Student: What surface does the binder cover? The target is the N-terminal TPP-binding domain of a thiamine pyrophosphate enzyme from the Terrabacteria group.

Target sequence: MQHANFHQQTTLAKGIFERGFTFVTGVPDSEFKTLITELEANELGKRYVLATREDNAVSLAVGAYLAGERPLVFMESSGIGNAVDVLTSLAITYEIPMVLFIAWAGYKGRDVVHHNAIGEPLKPLLDVLGIESIDVVLDEHDPNSLLDIIEKALELANAQSSPVAVLGIPKKFAEGDF

Starting 68-residue minibinder: MTEEEKRRREIKKEIIENIDDIEDEYLRFIAAAMLFFSGQGEFIPAVYSTDSESLKEGFRELLRELLS

Folding the sequences together gives this model.
């Protein structure tokens, strides 16, 4: 027991609900496989719904927020293009706080060829939309570092009354940046 | 009432006022989530009204009920 850090034993899904979120939705991606498995196994009575399209996931999050919930939406970075309209015409326009947890496909061109085109433009696209973003390296062995960033994003979203993005850099793509 | 609850209330009023500017598909998913969390339904967005005016009228009614 003295070797184990209790906070290093928490799951990402459980930690999300412990840090103040009450609803999770999103579109599946390989970077979220563990999270989705944990959400499906969650016995805490917290709610999540998987969506087939990113714009639908954002719309669900808007409805959840209006009903008193605090939403997190996960998607791969290529899904931002599918969500631009709902983010601008709805979430931003009506000042709806939510956290967008985005797997950064194509980070610095270190991905498969069909993912690399979105890598470099992701952050400029969010900047043009006025969506503040916070980068974090995805490390399954250190969920508390990710949870700290996601919680900070929720605080910013509430303070700004707007969506805030957490850009999750797959660990295999981040190794040159440590 | 907390500041967060006051903010949600104001947003609901703004959405009702501007509902004709919101895409029908977005309204279906928004309504599905709101009904689910209020205990009145499941996540079934595709079963709400087939025409735009009926959808918007149903959504106005839903939001007015939840504004109290």
């Amino acid at each position: 027991m003295q070797h184990a850090n209790f906070h290093q034993q928490t799951t990402l899904a459980k930690g999300i609900f412990e840090r103040g979120f009450t609803f999770v939705t999103g579109v599946p991606d390989s970077e979220f496989k563990t999270l989705i498995t944990e959400l499906e196994a969650n016995e805490l009575g917290k709610r999540y719904v998987l969506a087939t399209r990113e714009d639908n996931a954002v719309s669900l999050a808007v409805g959840a927020y209006l009903a008193g919930e605090r939403p997190l939406v996960f998607m791969e970075s290529s899904g931002i293009g599918n969500a631009v309209d709902v983010l601008t015409s709805l979430a931003i326009t009506y000042e709806i706080p939510m956290v967008l947890f985005i797997a950064w496909a194509g980070y610095k061109g270190r991905d498969v060829v069909h993912h690399n085109a979105i890598g470099e433009p992701l952050k400029p696209l969010l900047d043009v939309l006025g969506i503040e973003s916070i980068d974090v390296v995805l490390d399954e062995h250190d969920p508390n570092s990710l949870l700290d960033i996601i919680e900070k994003a929720l605080e910013l979203a509430n303070a700004q009354s707007s969506p805030v993005a957490v850009l999750g850099i797959p660990k295999k793509f981040a190794e040159g940046d440590f | 009432m907390t500041e967060e609850e006051k903010r949600r209330r104001e947003i609901k009023k703004e959405i009702i006022e501007n509902i004709d500017d919101i895409e029908d598909e977005y309204l279906r998913f928004i309504a599905a989530a709101m009904l689910f969390f209020s205990g009145q339904g499941e996540f079934i967005p595709a079963v709400y009204s087939t025409d735009s005016e009926s959808l918007k009228e149903g959504f106005r009614e839903l939001l007015r009920e939840l504004l109290s």

Tutor: It covers a largely nonpolar, helical patch. The binder's first helix lies against target Tyr65, Leu66 and Tyr94, while its second crosses Ser59, Leu60 and Gly63 toward Phe23 and Glu69. All structures and effects here come from computation, not experiment. Each mutant is compared with the template, the best design so far.

Student: Do glutamate 23 to tyrosine and phenylalanine 37 to tryptophan together improve complementarity with the target?

Tutor: No, predicted binding worsens. Binder position 23, in a loop, only grazes target Asp85 either way. On the second helix, Trp37 keeps target Phe23, Ala64 and Glu69 but trades Ala67 for Arg47, and binder Ile30 loses target Leu90. The larger ring may shift the helix, though neither substitution is isolated.

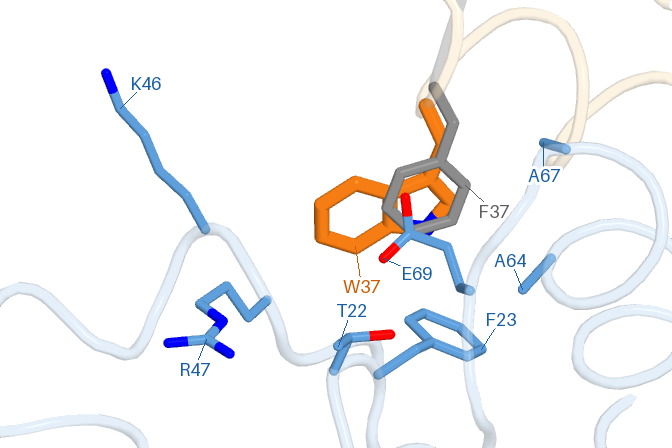
Phenylalanine 37 to tryptophan near target Phe23, Arg47 and Glu69, with the old side chain gray, the new one orange and target residues blue. In every panel, a dashed line is a polar contact in that particular model; a bond that most other predictions lack is treated as absent in the text.

Student: Suppose alanine 33 to tyrosine were present. Would this become a poorer binder?

Tutor: Yes, a far poorer one in the prediction. Binder Ala33 sits mid-interface against target Leu60 and Gly63. Tyrosine also reaches Phe23 and Ala64, but binder Phe37 loses both, and Met34 loses target Leu66. The ring probably crowds its neighbors out.

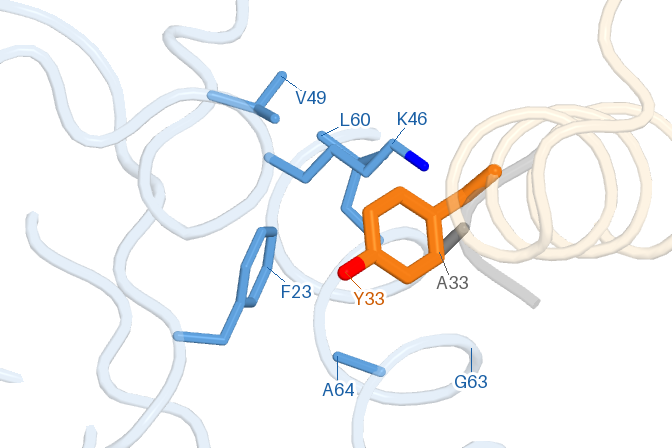
Alanine 33 to tyrosine, with target Phe23, Leu60, Gly63 and Ala64.

Student: If isoleucine 22 to methionine and alanine 33 to phenylalanine were made, would binding suffer?

Tutor: Yes, it is expected to suffer badly. In the binder's loop, Met22 keeps target Tyr94 but loses Leu90. Phe33 reaches the same residues as tyrosine, while binder Ile30 leaves target Gly63. Crowding again seems likely, although methionine may contribute.

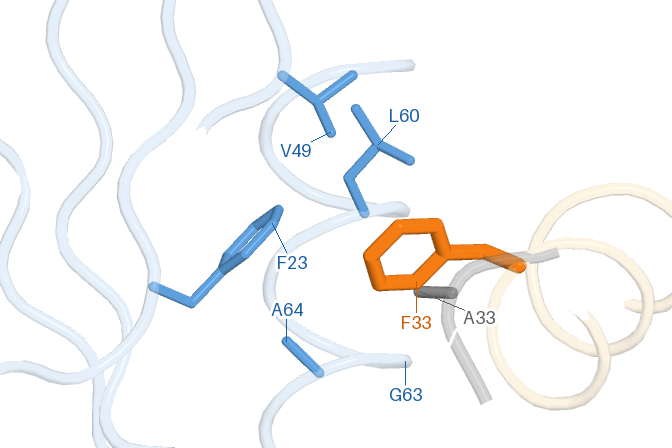
Alanine 33 to phenylalanine, with target Phe23, Leu60, Gly63 and Ala64.

Student: Does the mutant with arginine 8 to isoleucine and isoleucine 30 to lysine enhance binding?

Tutor: No, it sharply reduces predicted binding, and no reliable bound arrangement emerges. In the template's first helix, Arg8 hydrogen-bonds to the target backbone at Tyr65, Gly68 and Glu69, which an isoleucine side chain cannot do. Binder Ile30 nestles among target Ser59, Val62, Gly63 and Leu90, where lysine would probably bury a charge. Either could be responsible.

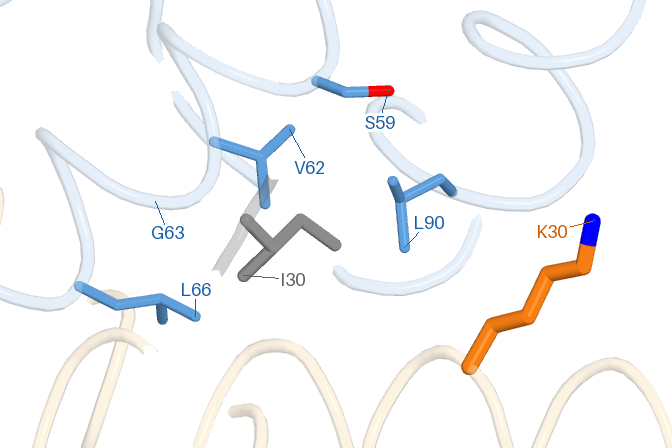
Isoleucine 30 to lysine, laid onto the template's pose, with target Ser59, Val62, Gly63 and Leu90.

Student: Do glutamate 4 to valine and alanine 33 to tryptophan render the binder less effective?

Tutor: Yes, much less effective as modelled. Binder position 4 only skims the target before and after. Trp33 keeps target Leu60 and reaches Val49 but loses Gly63, as does binder Ile30. I infer that the bulky ring props the helix away.

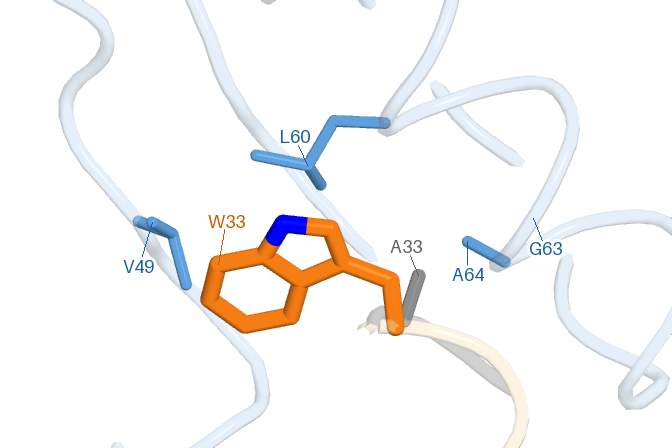
Alanine 33 to tryptophan, with target Val49, Leu60 and Gly63.

Student: Do arginine 7 to aspartate and isoleucine 30 to arginine improve the fit?

Tutor: No, predicted binding worsens greatly, and the binder cannot be placed with confidence. Its Arg7 only brushes target Tyr65 and Ser161, whereas Ile30 is well packed. A large charged group in that mostly nonpolar spot is the likelier cause, though the two are not separated.

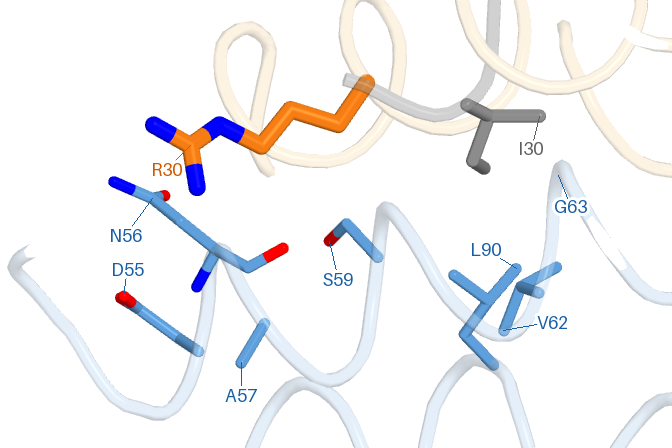
Isoleucine 30 to arginine, laid onto the template's pose, with target Ser59, Val62, Gly63 and Leu90.

Student: Suppose arginine 8 to glutamate and isoleucine 11 to glycine were present. Would the binder be poorer?

Tutor: Yes, far poorer by computation. Glu8 still rests on target Tyr65 but loses arginine's hydrogen bonds to the backbone. Gly11 gives up isoleucine's packing against target Tyr65, Leu66 and Ile96, and may also loosen the binder's first helix.

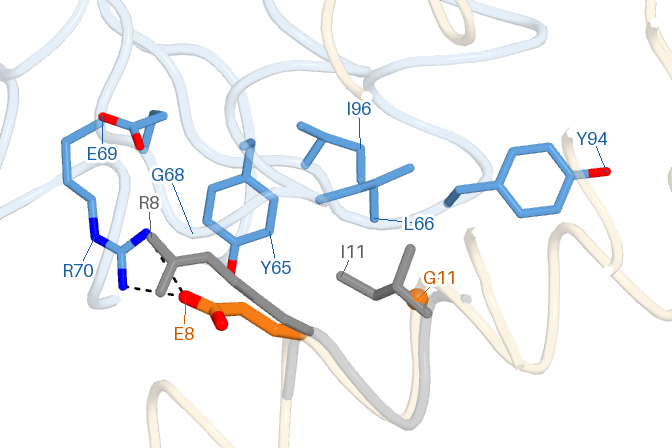
Arginine 8 to glutamate and isoleucine 11 to glycine, with target Tyr65, Leu66, Gly68 and Ile96.

Student: With isoleucine 15 to serine and alanine 33 to valine, would binding suffer?

Tutor: Yes, severely in the prediction, which finds no dependable complex. Serine is probably too small and polar to replace binder Ile15 against target Leu66 and Tyr94. Branched valine may also be too wide at position 33, but the blame cannot be divided.

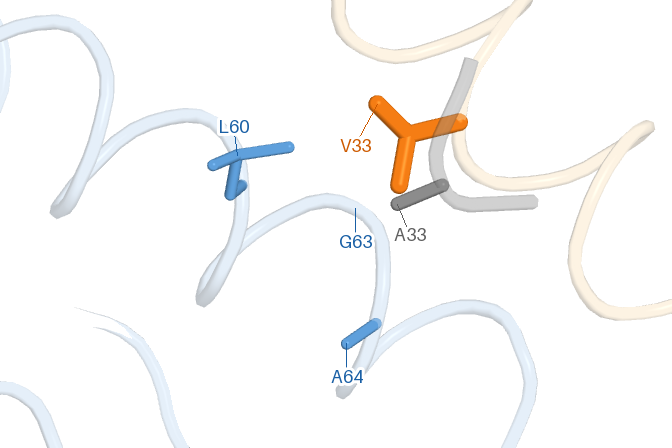
Alanine 33 to valine, with target Leu60, Gly63 and Ala64.

Student: Does the phenylalanine 37 to lysine mutant enhance binding?

Tutor: Yes, it enhances predicted binding and becomes the template. Lys37 loses target Ala64 but keeps Phe23 and Ala67, forms a salt bridge with Glu69 and hydrogen-bonds to the Lys46 backbone. Binder Phe36 also settles against target Phe23 and Val49. This edge seems to suit a nonpolar stalk with a positive tip.

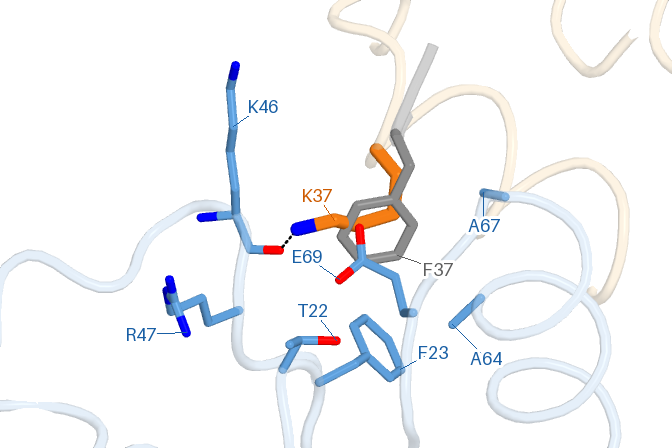
Phenylalanine 37 to lysine, with target Phe23, Lys46, Ala67 and Glu69.

Student: Does asparagine 18 to aspartate make the binder less effective?

Tutor: No, it is predicted to be about equally effective, so the template stays. Late in the first helix, Asn18 hardly meets target Tyr94, while aspartate packs against it and forms a hydrogen bond. That bond may only repay the cost of shedding water.

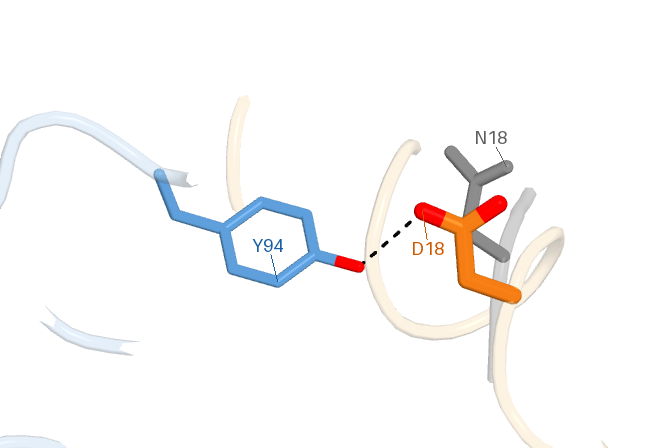
Asparagine 18 to aspartate, with target Tyr94.

Student: Do glutamate 25 to methionine and tyrosine 26 to phenylalanine improve complementarity?

Tutor: No, computed binding is far worse. At the start of the second helix, binder position 25 stays marginal, near target Asn56. Phe26 retains tyrosine's packing on target Asp85, Val86 and Leu90 but lacks the hydroxyl that bonds to Asp85. This pair cannot show whether that loss matters.

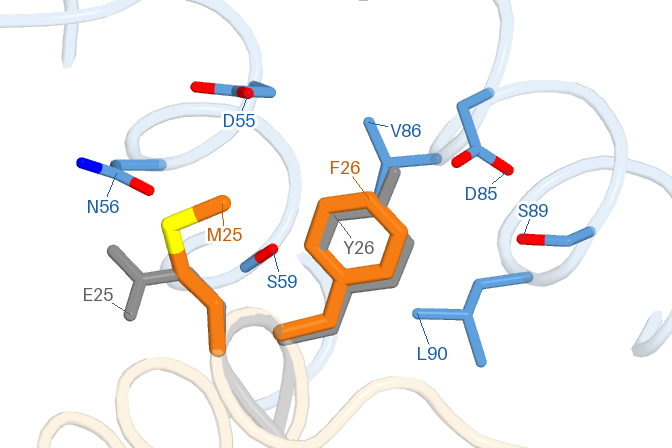
Tyrosine 26 to phenylalanine and glutamate 25 to methionine, with target Asn56, Asp85, Val86 and Leu90.

Student: Suppose phenylalanine 29 to tryptophan and phenylalanine 36 to tyrosine were present. Would that give a poorer binder?

Tutor: Yes, the prediction is poorer. Trp29 keeps its packing on target Asn56, Ser59 and Leu60 and adds a hydrogen bond to Asn56. Tyr36 loses target Phe23 and bonds to the Lys46 backbone, while binder Lys37 loses its bond there. The two may compete, and binder Arg7 also loses a hydrogen bond to target Ser161.

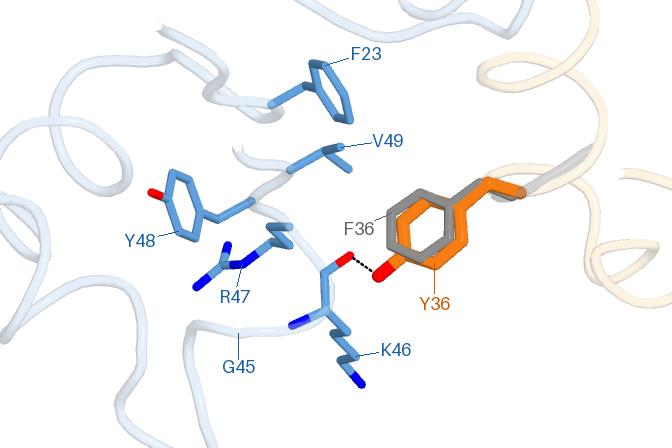
Phenylalanine 36 to tyrosine, with target Phe23, Lys46 and Val49.

Student: If asparagine 18 to aspartate and phenylalanine 36 to leucine were made together, would binding suffer?

Tutor: No, predicted binding actually improves, and both enter the template. Asp18 again bonds to target Tyr94, which binder Ile11 now touches too. Leu36 only grazes target Phe23, Lys46 and Val49, where phenylalanine packs. Since aspartate alone changes little, leucine or the combination probably helps, but the contacts do not explain how.

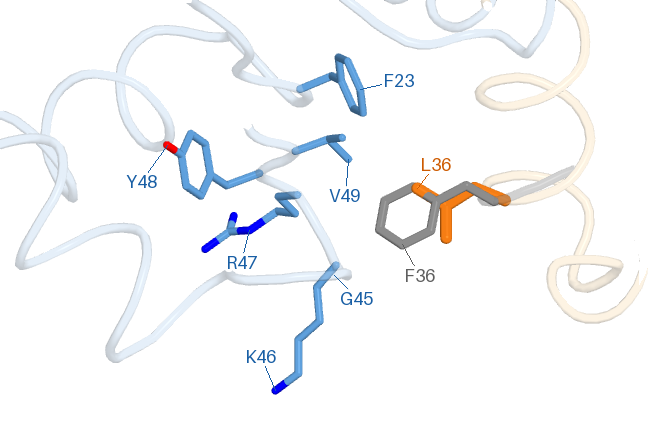
Phenylalanine 36 to leucine, with target Phe23, Lys46 and Val49.

Student: Does tyrosine 26 to phenylalanine by itself enhance binding?

Tutor: No, modelled binding is essentially unaltered, and the template keeps tyrosine. The ring loses its hydrogen bond to target Asp85 and its contact with Asp55, yet still packs on Asp85, Val86 and Leu90. The hydroxyl looks dispensable, so the earlier drop may reflect Met25 or the pairing, although the template differs.

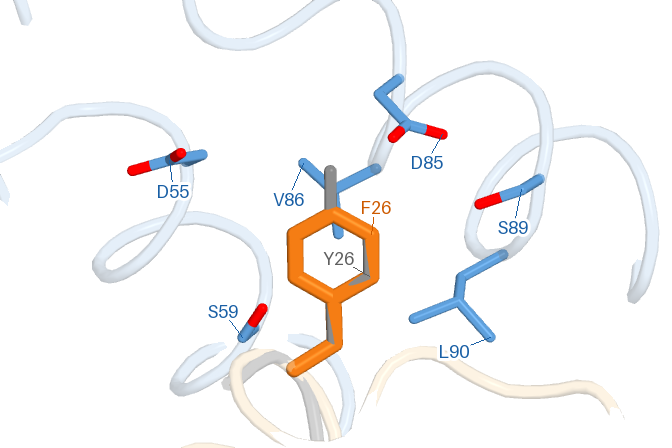
Tyrosine 26 to phenylalanine, with target Asp55, Asp85, Val86 and Leu90.

Student: Does glutamate 25 to aspartate render the binder less effective?

Tutor: No, about equally effective in the prediction, and the template is unchanged. Binder Glu25 just reaches target Asn56, and the shorter aspartate makes no lasting contact. The charge remains, and there seems little else to lose.

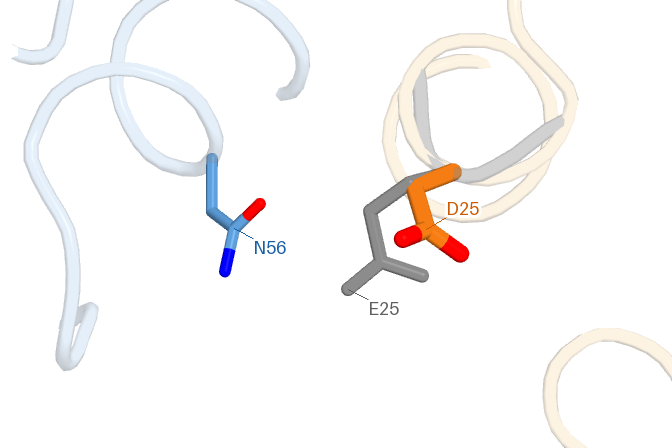
Glutamate 25 to aspartate, with target Asn56.

Student: Do arginine 8 to asparagine and glutamate 14 to arginine improve complementarity?

Tutor: Yes, predicted binding improves, and both are kept. Asn8 preserves the hydrogen bond to the target's Tyr65 backbone while removing a positive charge near target Arg70. Arg14 still packs on target Tyr94, adding a salt bridge with Glu95 and a bond to the Thr93 backbone. Binder Arg7 now bonds to target Asn158 and Ser161, though Ile11 loses some packing. Better charge matching is plausible, but neither substitution can be credited alone.

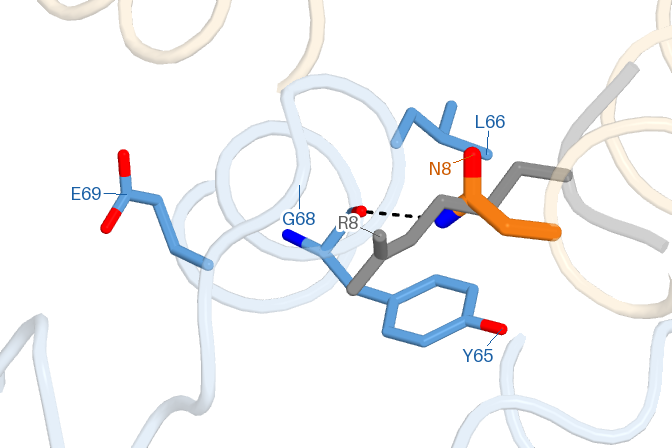
Arginine 8 to asparagine, with target Tyr65, Leu66, Gly68 and Glu69.

Student: Which design is best overall?

Tutor: That last mutant, carrying Asn8, Arg14, Asp18, Leu36 and Lys37. It has a confidently modelled interface and is predicted to bind far better than the starting design.

Final sequence: MTEEEKRNREIKKRIIEDIDDIEDEYLRFIAAAMLLKSGQGEFIPAVYSTDSESLKEGFRELLRELLS

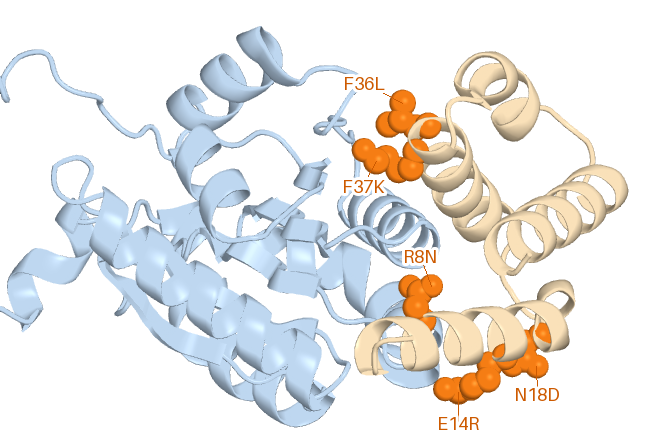
The whole final complex, with the target pale blue, the binder pale orange and side chains that differ from the start as orange spheres.

Student: So what does this target want from a binder?

Tutor: The predictions favor a close-fitting nonpolar center. Binder Ile11 and Ile15 cover target Tyr65, Leu66, Tyr94 and Ile96, while Phe29, Ile30, Ala33 and Met34 cover the helix around target Leu60 and Gly63. Position 33 does best small, and position 26 accepts either tyrosine or phenylalanine.

At the rim, they favor matched polar groups: Lys37 beside target Glu69 and, with less certainty because they arrive in pairs, Arg14 beside Glu95, Asn8 at the Tyr65 backbone and Asp18 at Tyr94. Leucine suffices at binder position 36, and either acidic residue at 25.

They argue against bulk at binder position 33 and, from paired substitutions, against positive charge at 30 or shrinking 11 and 15. An added hydrogen bond alone is no promise of better predicted binding.